The target was a secreted protein from Lewinellaceae (Por secretion system target), possibly a single domain of it.

Target sequence: MKTCLSLLTLFLSVTLSASINPADLVVQADPTSKTLILRSISEFDADSKLQIVDRDGRVLHTAKLDSGSYLNARFQLAALPAGDYEIVLSDEMGRTVQPLTIGNTGIQADPALASRTFYPRVNLKESMLTITYLNTAQNEVAIRLADKNGKSVLNDRINSSPTLQRAYNLEQLPAGDYYVTVLVPREPAYTTSLSLK

Starting binder sequence: MKIKEEKVKNSIIYRDENGKEILRVRIYKEGDYLVATFILKKDGEILQEIEILSKNGKKHNEKEIKEQAEELIEEVFK

The two are predicted to dock like this:
């Protein structure tokens, strides 16, 4: 099982020391200098974007990482104010966030504070809208459907559950374009468009 | 900020309005890999060195390299 990665293991298995990202990205934070080194152990298995952001969400560094590539990056963070930052690795499935603290003389990144979130999956088959979301933080989730003018036609609020699965029969709605928004606390809103025939 | 682009052999150099180099992109082959190196500078200091290695040369074509370089500059030098 050399390069088996892939597919289902990260989402179906309970593993205790799993990698925090798809490429087994190693974060080397030096407590005695403000140099951050990011190194992938394996090739990225999906198109990915790496960002370093401040607590206001401003992007300070970015790298686009195509599937099949290998990263070896060094960041000089000495010009940044001391404080809390995040390393964000995103792909088509979701985001991994590694907190980063910049101190007076160095930086720290505790792997135990890393978290992984996944994007909702939205599917429309005929008039049946299904939404699936792996709710790892077990937050309350809001689902909204709006017509092309932004008028709300459906609002649903789902209490915390480890796996959310909702189906909505849209047969009574007029044909046209609609927007589905899935709201999860501490995540950007996830919006996608639908065409109902 | 107004950015000036200069092409030299294996490199694309981006300069600010004062002529100072802010980003250098070097593209070269090393064995079976096409290597793209991005070196971002601010006030004469290197902020970021990124090396991306790929066996499929299509992923490092000049148009995509320029788009990535422009995005990086815009995000860092707002």
């Amino acid at each position: 099982m050399k390069t088996c990665l892939s597919l289902l293991t990260l989402f179906l298995s309970v593993t205790l020391s799993a990698s925090i990202n798809p490429a087994d990205l190693v974060v080397q934070a030096d407590p005695t200098s403000k140099t951050l080194i990011l190194r992938s152990i394996s090739e990225f298995d999906a198109d990915s974007k790496l960002q370093i952001v401040d607590r206001d969400g401003r992007v300070l560094h970015t790298a686009k990482l195509d599937s099949g590539s290998y990263l070896n990056a060094r960041f000089q963070l000495a010009a940044l104010p001391a404080g809390d930052y995040e390393i964000v690795l995103s792909d088509e499935m979701g985001r991994t966030v590694q907190p980063l603290t910049i101190g007076n003389t160095g930086i720290q990144a505790d792997p135990a504070l890393a978290s992984r979130t996944f994007y909702p999956r939205v599917n429309l088959k005929e008039s049946m809208l299904t939404i699936t979301y792996l709710n790892t933080a077990q937050n309350e989730v809001a689902i909204r459907l709006a017509d092309k003018n932004g008028k709300s036609v459906l609002n649903d609020r789902i209490n915390s559950s480890p796996t959310l699965q909702r189906a909505y029969n849209l047969e009574q709605l007029p044909a046209g374009d609609y927007y589905v928004t899935v709201l999860v606390p501490r995540e950007p809103a996830y919006t996608t468009s639908l065409s109902l025939k | 900020m107004k950015i000036k682009e200069e092409k030299v052999k294996n490199s694309i150099i981006y300069r600010d309005e004062n002529g100072k180099e802010i980003l250098r992109v070097r593209i070269y082959k090393e064995g079976d890999y096409l290597v793209a190196t991005f070196i971002l500078k601010k006030d004469g200091e290197i902020l970021q060195e990124i090396e991306i290695l790929s066996k499929n040369g299509k992923k490092h074509n000049e148009k995509e390299i320029k788009e990535q370089a422009e995005e990086l500059i815009e995000e860092v030098f707002k």

All structures and binding effects described here were predicted by computation, and none was measured.

The first mutant carried V76->R, at a binder helix residue that only grazed target L60. With R76 in place, the binder was predicted to bind about as well as the starting design, which remained the incumbent. The arginine hydrogen-bonded to target H61, but the salt bridge from binder E71 to target K49 disappeared, perhaps cancelling the gain.

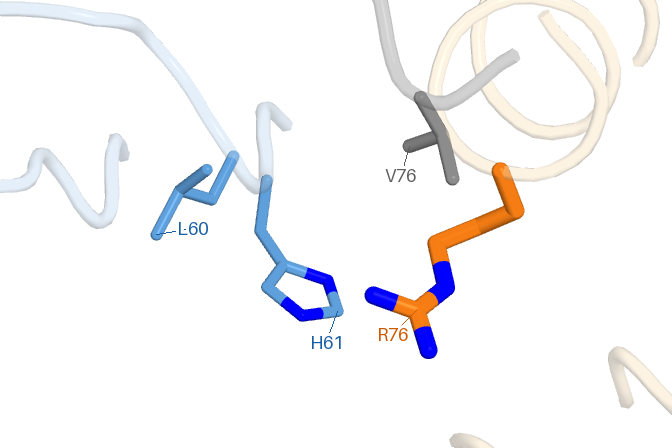
V76->R beside target L60 and H61, with the old side chain gray, the new one orange and target residues blue. The close-ups each come from a single predicted structure, whose polar contacts are dashed; the discussion ignores those that don't recur across predictions.

Q68->K replaced a helix glutamine that lay against target K64. The bottom line was poorer predicted binding. The mutant could not be placed reliably on the target, possibly because it set one positive charge beside another.

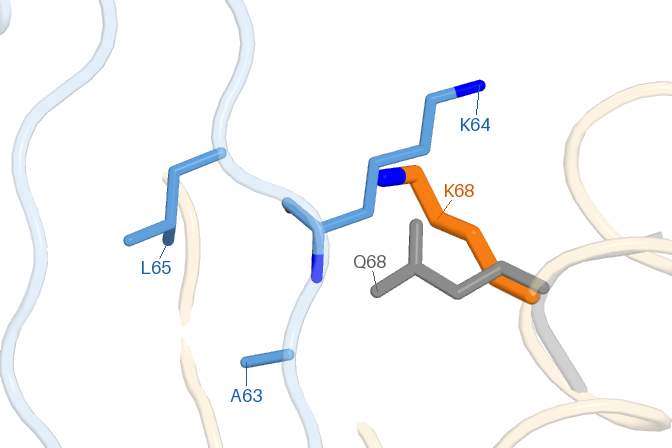
Q68->K laid onto the earlier pose, near target A63, K64 and L65.

L53->N and V76->W came together. L53, on the binder's fifth strand, paired its backbone with target Y70, while V76 brushed target L60. Following these mutations, the modelled complex showed impaired binding. Its arrangement was uncertain, and neither the polar asparagine nor the bulky tryptophan could be singled out.

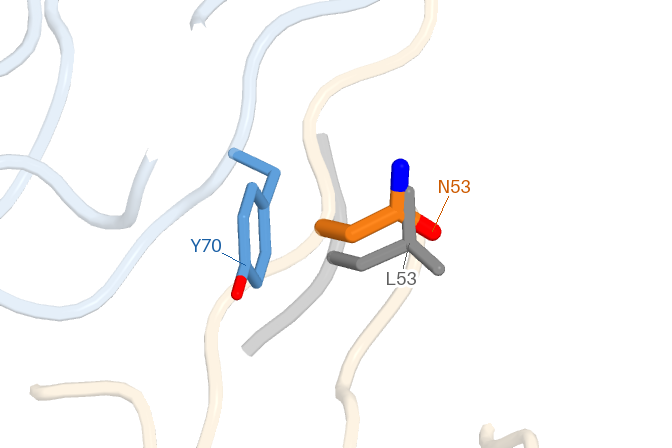
L53->N near target Y70.

Q68->L and E75->L put leucines at two helix positions that had rested on target K64 and on target V59 and T62, respectively. Affinity was expected to decrease. No dependable pose emerged; this helix face may have needed some polarity, though the mutations were not separated.

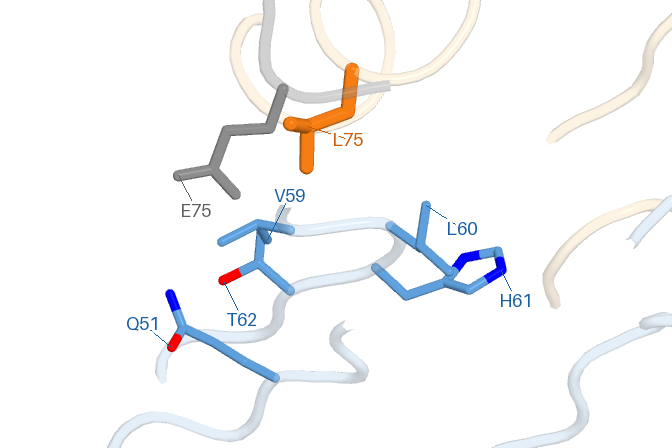
E75->L near target V59, L60, H61 and T62.

E51->F changed a strand residue backbone-paired with target N72, and Q68->S shortened the side chain on target K64. With both in place, the binder plausibly bound the same, according to the prediction, and the incumbent stayed. The pose differed, however: F51 lay on target C4 and Q76, and S68 skimmed target M1 and C4. The tie therefore said little about the original interface.

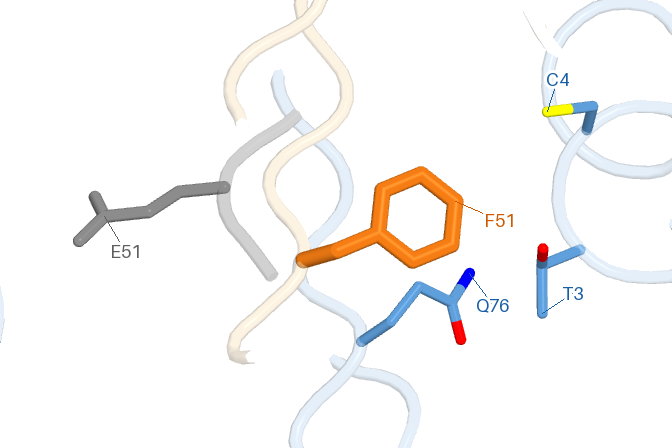
E51->F near target T3, C4 and Q76, with the old binder laid onto the new pose.

L53->F introduced an aromatic ring at the position backbone-paired with target Y70. The computed verdict was binding essentially unaffected, so L53 stayed. F53 kept the pairing and packed against Y70, and binder E51 gained a hydrogen bond to target N72. There seemed to be room for a ring, but little reward.

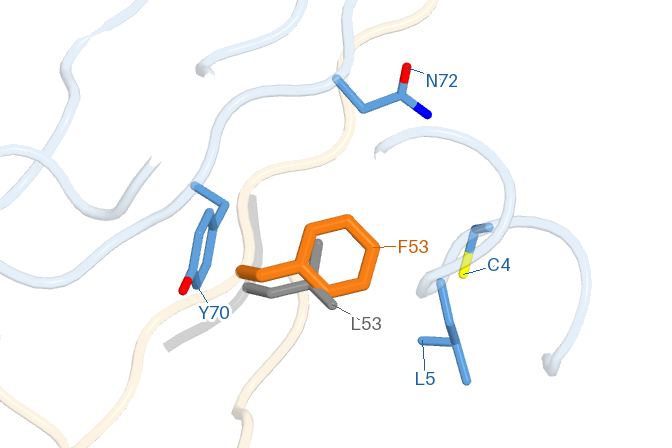
L53->F near target Y70 and N72.

L47->Q and E49->Q altered two strand residues whose backbones bonded to target Q76 and R74, respectively; E49 also formed a salt bridge with R74. Following the pair, the complex showed weaker predicted binding. No trustworthy pose was found. Losing a hydrophobic side chain, a charge or both may have unsettled this end of the strand.

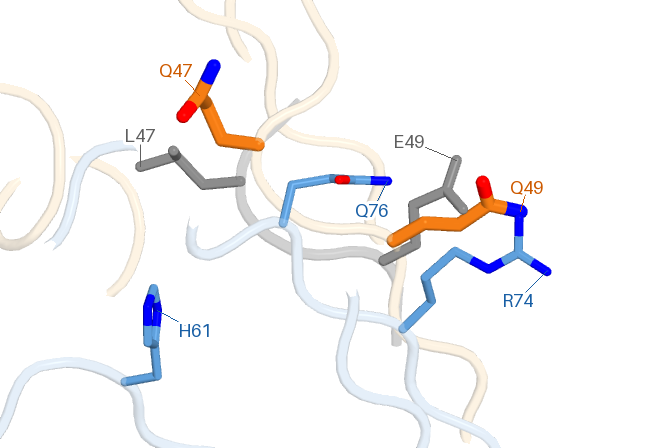
E49->Q and L47->Q near target H61, R74 and Q76.

I50->E put a charge on the strand where isoleucine had packed against target A63 and A73. Affinity was predicted to fall. The mutant lacked a convincing pose, probably because burying a carboxylate against alanines costs it water and offers no polar partner in return.

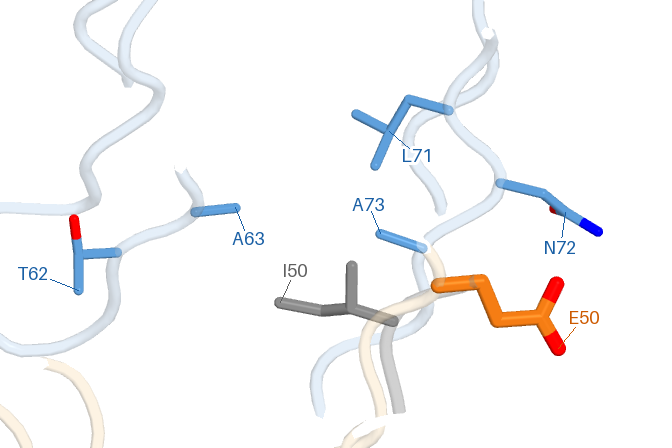
I50->E laid onto the earlier pose, near target A63, L71 and A73.

E49->Q returned alongside helix mutation E71->Q, neutralizing the glutamates that bridged to target R74 and K49. With these in place, modelled binding was about the same, and neither was kept. Q49 retained its backbone bond, while Q71 packed on and hydrogen-bonded to target T62. Both salt bridges looked dispensable here, which cast suspicion on L47->Q in the earlier pair.

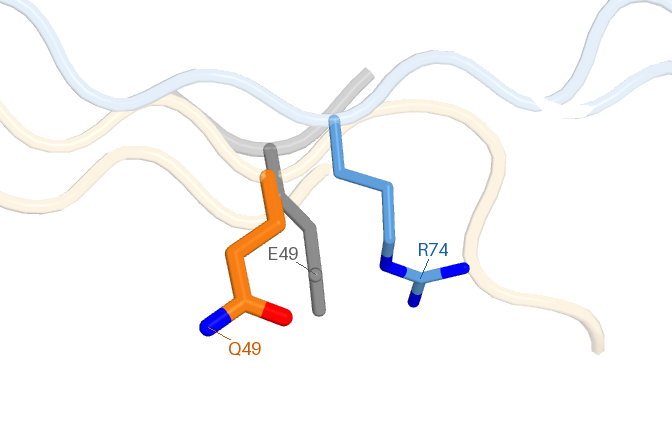
E49->Q near target R74.

Q48->E charged a strand residue that hydrogen-bonded to target H61 and packed on H61 and F75. The bottom line was no real change in predicted binding, and Q48 stayed. The similarly shaped glutamate preserved all these contacts, suggesting that shape and hydrogen bonding mattered more than charge.

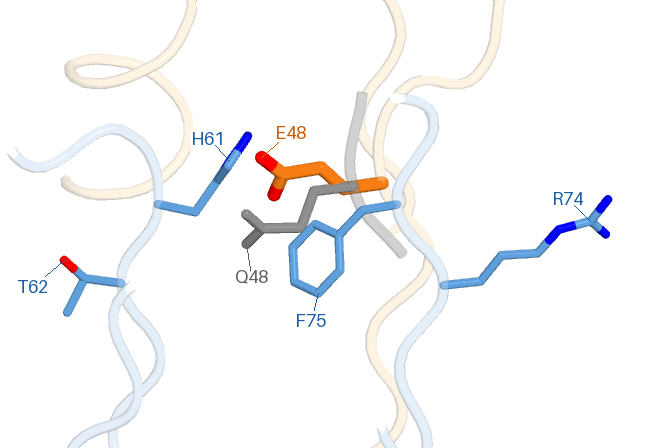
Q48->E near target H61 and F75.

S54->R lengthened a fifth-strand residue that had no consistent contact with the target. Following this mutation, the complex showed greatly improved predicted binding, and the mutant became the incumbent. R54 formed a salt bridge with D66 in a target loop, although binder E71 lost its bridge to target K49. The long, positive side chain probably reached an acidic site that serine could not.

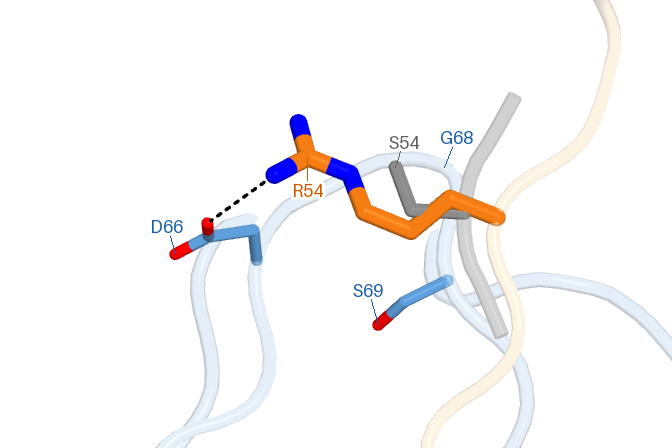
S54->R near target D66, G68 and S69.

I52->Y, made on this new incumbent, enlarged the strand residue packed on target L65. Affinity was expected to drop. The tyrosine instead lay against target K64 and L71 and hydrogen-bonded to the K64 backbone. These contacts apparently did not replace the snug aliphatic fit against L65.

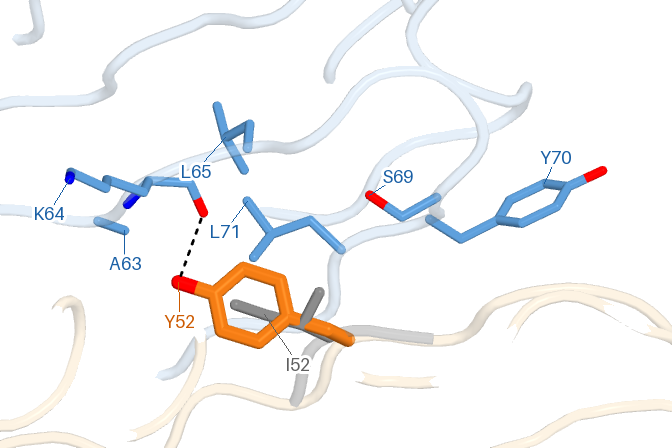
I52->Y near target K64, L65 and L71.

Q68->H replaced a helix glutamine that, in the incumbent, hydrogen-bonded to the backbone of target K64. With histidine in place, the binder was predicted to bind much the same, and Q68 was retained. H68 packed on K64 instead, suggesting that another polar, largely neutral side chain could serve.

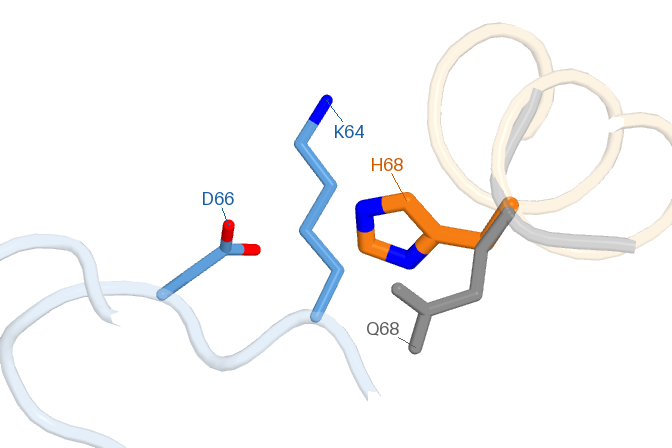
Q68->H near target K64 and D66, with the old binder laid onto the new pose.

E64->K reversed a negative charge on the binder helix that sat close to the likewise negative target D66. The computed result was improved binding, and this mutant became the incumbent. Binder K64 packed against D66 and took over the salt bridge, while binder R54 shifted to hydrogen-bond with target S69 and the S67 backbone. Turning repulsion into attraction was the likely cause.

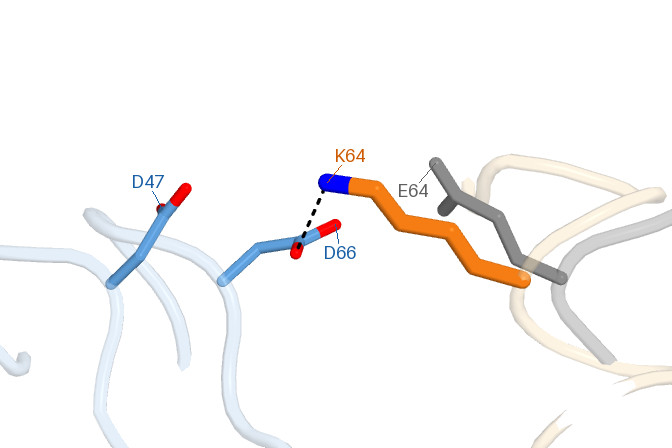
E64->K near target D47 and D66.

Y33->L removed a ring on the binder's fourth strand that packed against target Y70. Following this mutation, the modelled complex showed impaired binding. L33 made no lasting target contact, and the links from binder R54 to target S69 and from binder K58 to target E43 were lost. The aromatic contact may have steadied this end of the interface.

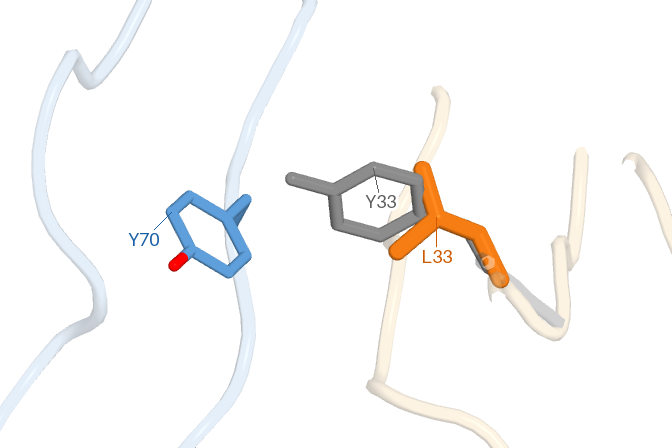
Y33->L near target Y70.

Q48->N shortened the strand residue touching target H61 and F75, and L72->Q made polar a helix residue that scarcely reached target T62. Affinity was predicted to increase, and both mutations passed into the incumbent. N48 kept the H61 hydrogen bond and packed on H61 and F75, while Q72 settled against T62. Binder K64 and E71 gained salt bridges to target D47 and K49, respectively, and binder E49 lost its bridge to target R74. Strand and helix may have seated better, but neither mutation could be credited alone.

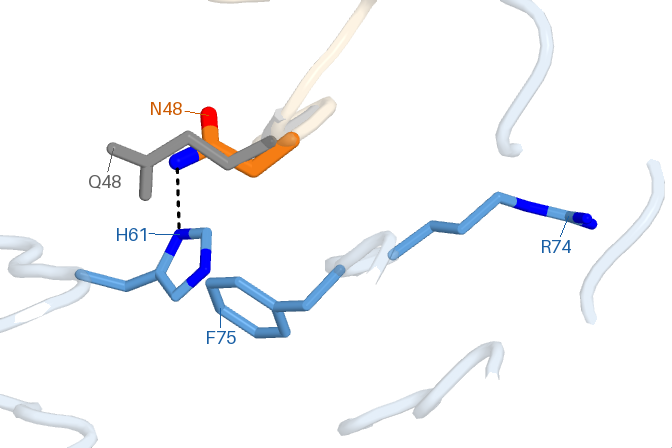
Q48->N near target H61, R74 and F75, with the old binder laid onto the new pose.

E30->Q neutralized a third-strand residue with no persistent target contact. With Q30 in place, predicted binding was about the same, and the incumbent stood. The glutamine stayed off the target too; a few contacts elsewhere vanished for no evident reason.

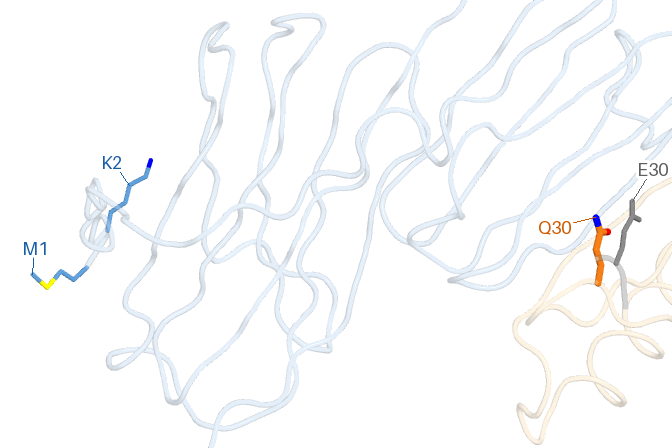
E30->Q with target M1 and K2.

The best design overall carried S54->R, E64->K, Q48->N and L72->Q. It had a confidently modelled interface and was predicted to bind far better than the starting design.

Final binder sequence: MKIKEEKVKNSIIYRDENGKEILRVRIYKEGDYLVATFILKKDGEILNEIEILRKNGKKHNEKKIKEQAEEQIEEVFK

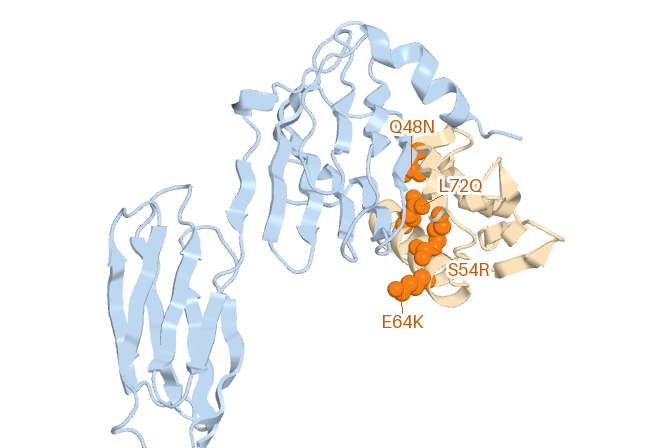
The final complex, with the target pale blue, the binder pale orange and side chains differing from the start as orange spheres.

The predictions favored a binder strand pairing its backbone, at positions 47, 49, 51 and 53, with target Q76, R74, N72 and Y70. Between these, they favored a compact polar residue at 48 for target H61 and F75, and aliphatic side chains at 50 and 52 for target A63 and L65. An aromatic residue at binder 33 suited target Y70. The clearest single gains came from positive side chains at binder 54 and 64, facing the target's D66 loop and nearby D47. Along the helix, polar residues at 68, 71, 72 and 75 suited target V59 to K64.

The predictions argued against an acid at binder 50 or 64, tyrosine at 52, lysine at 68 and leucine at 33. The pairs L53->N with V76->W, Q68->L with E75->L, and L47->Q with E49->Q were also disfavored, without a proven culprit in any of them.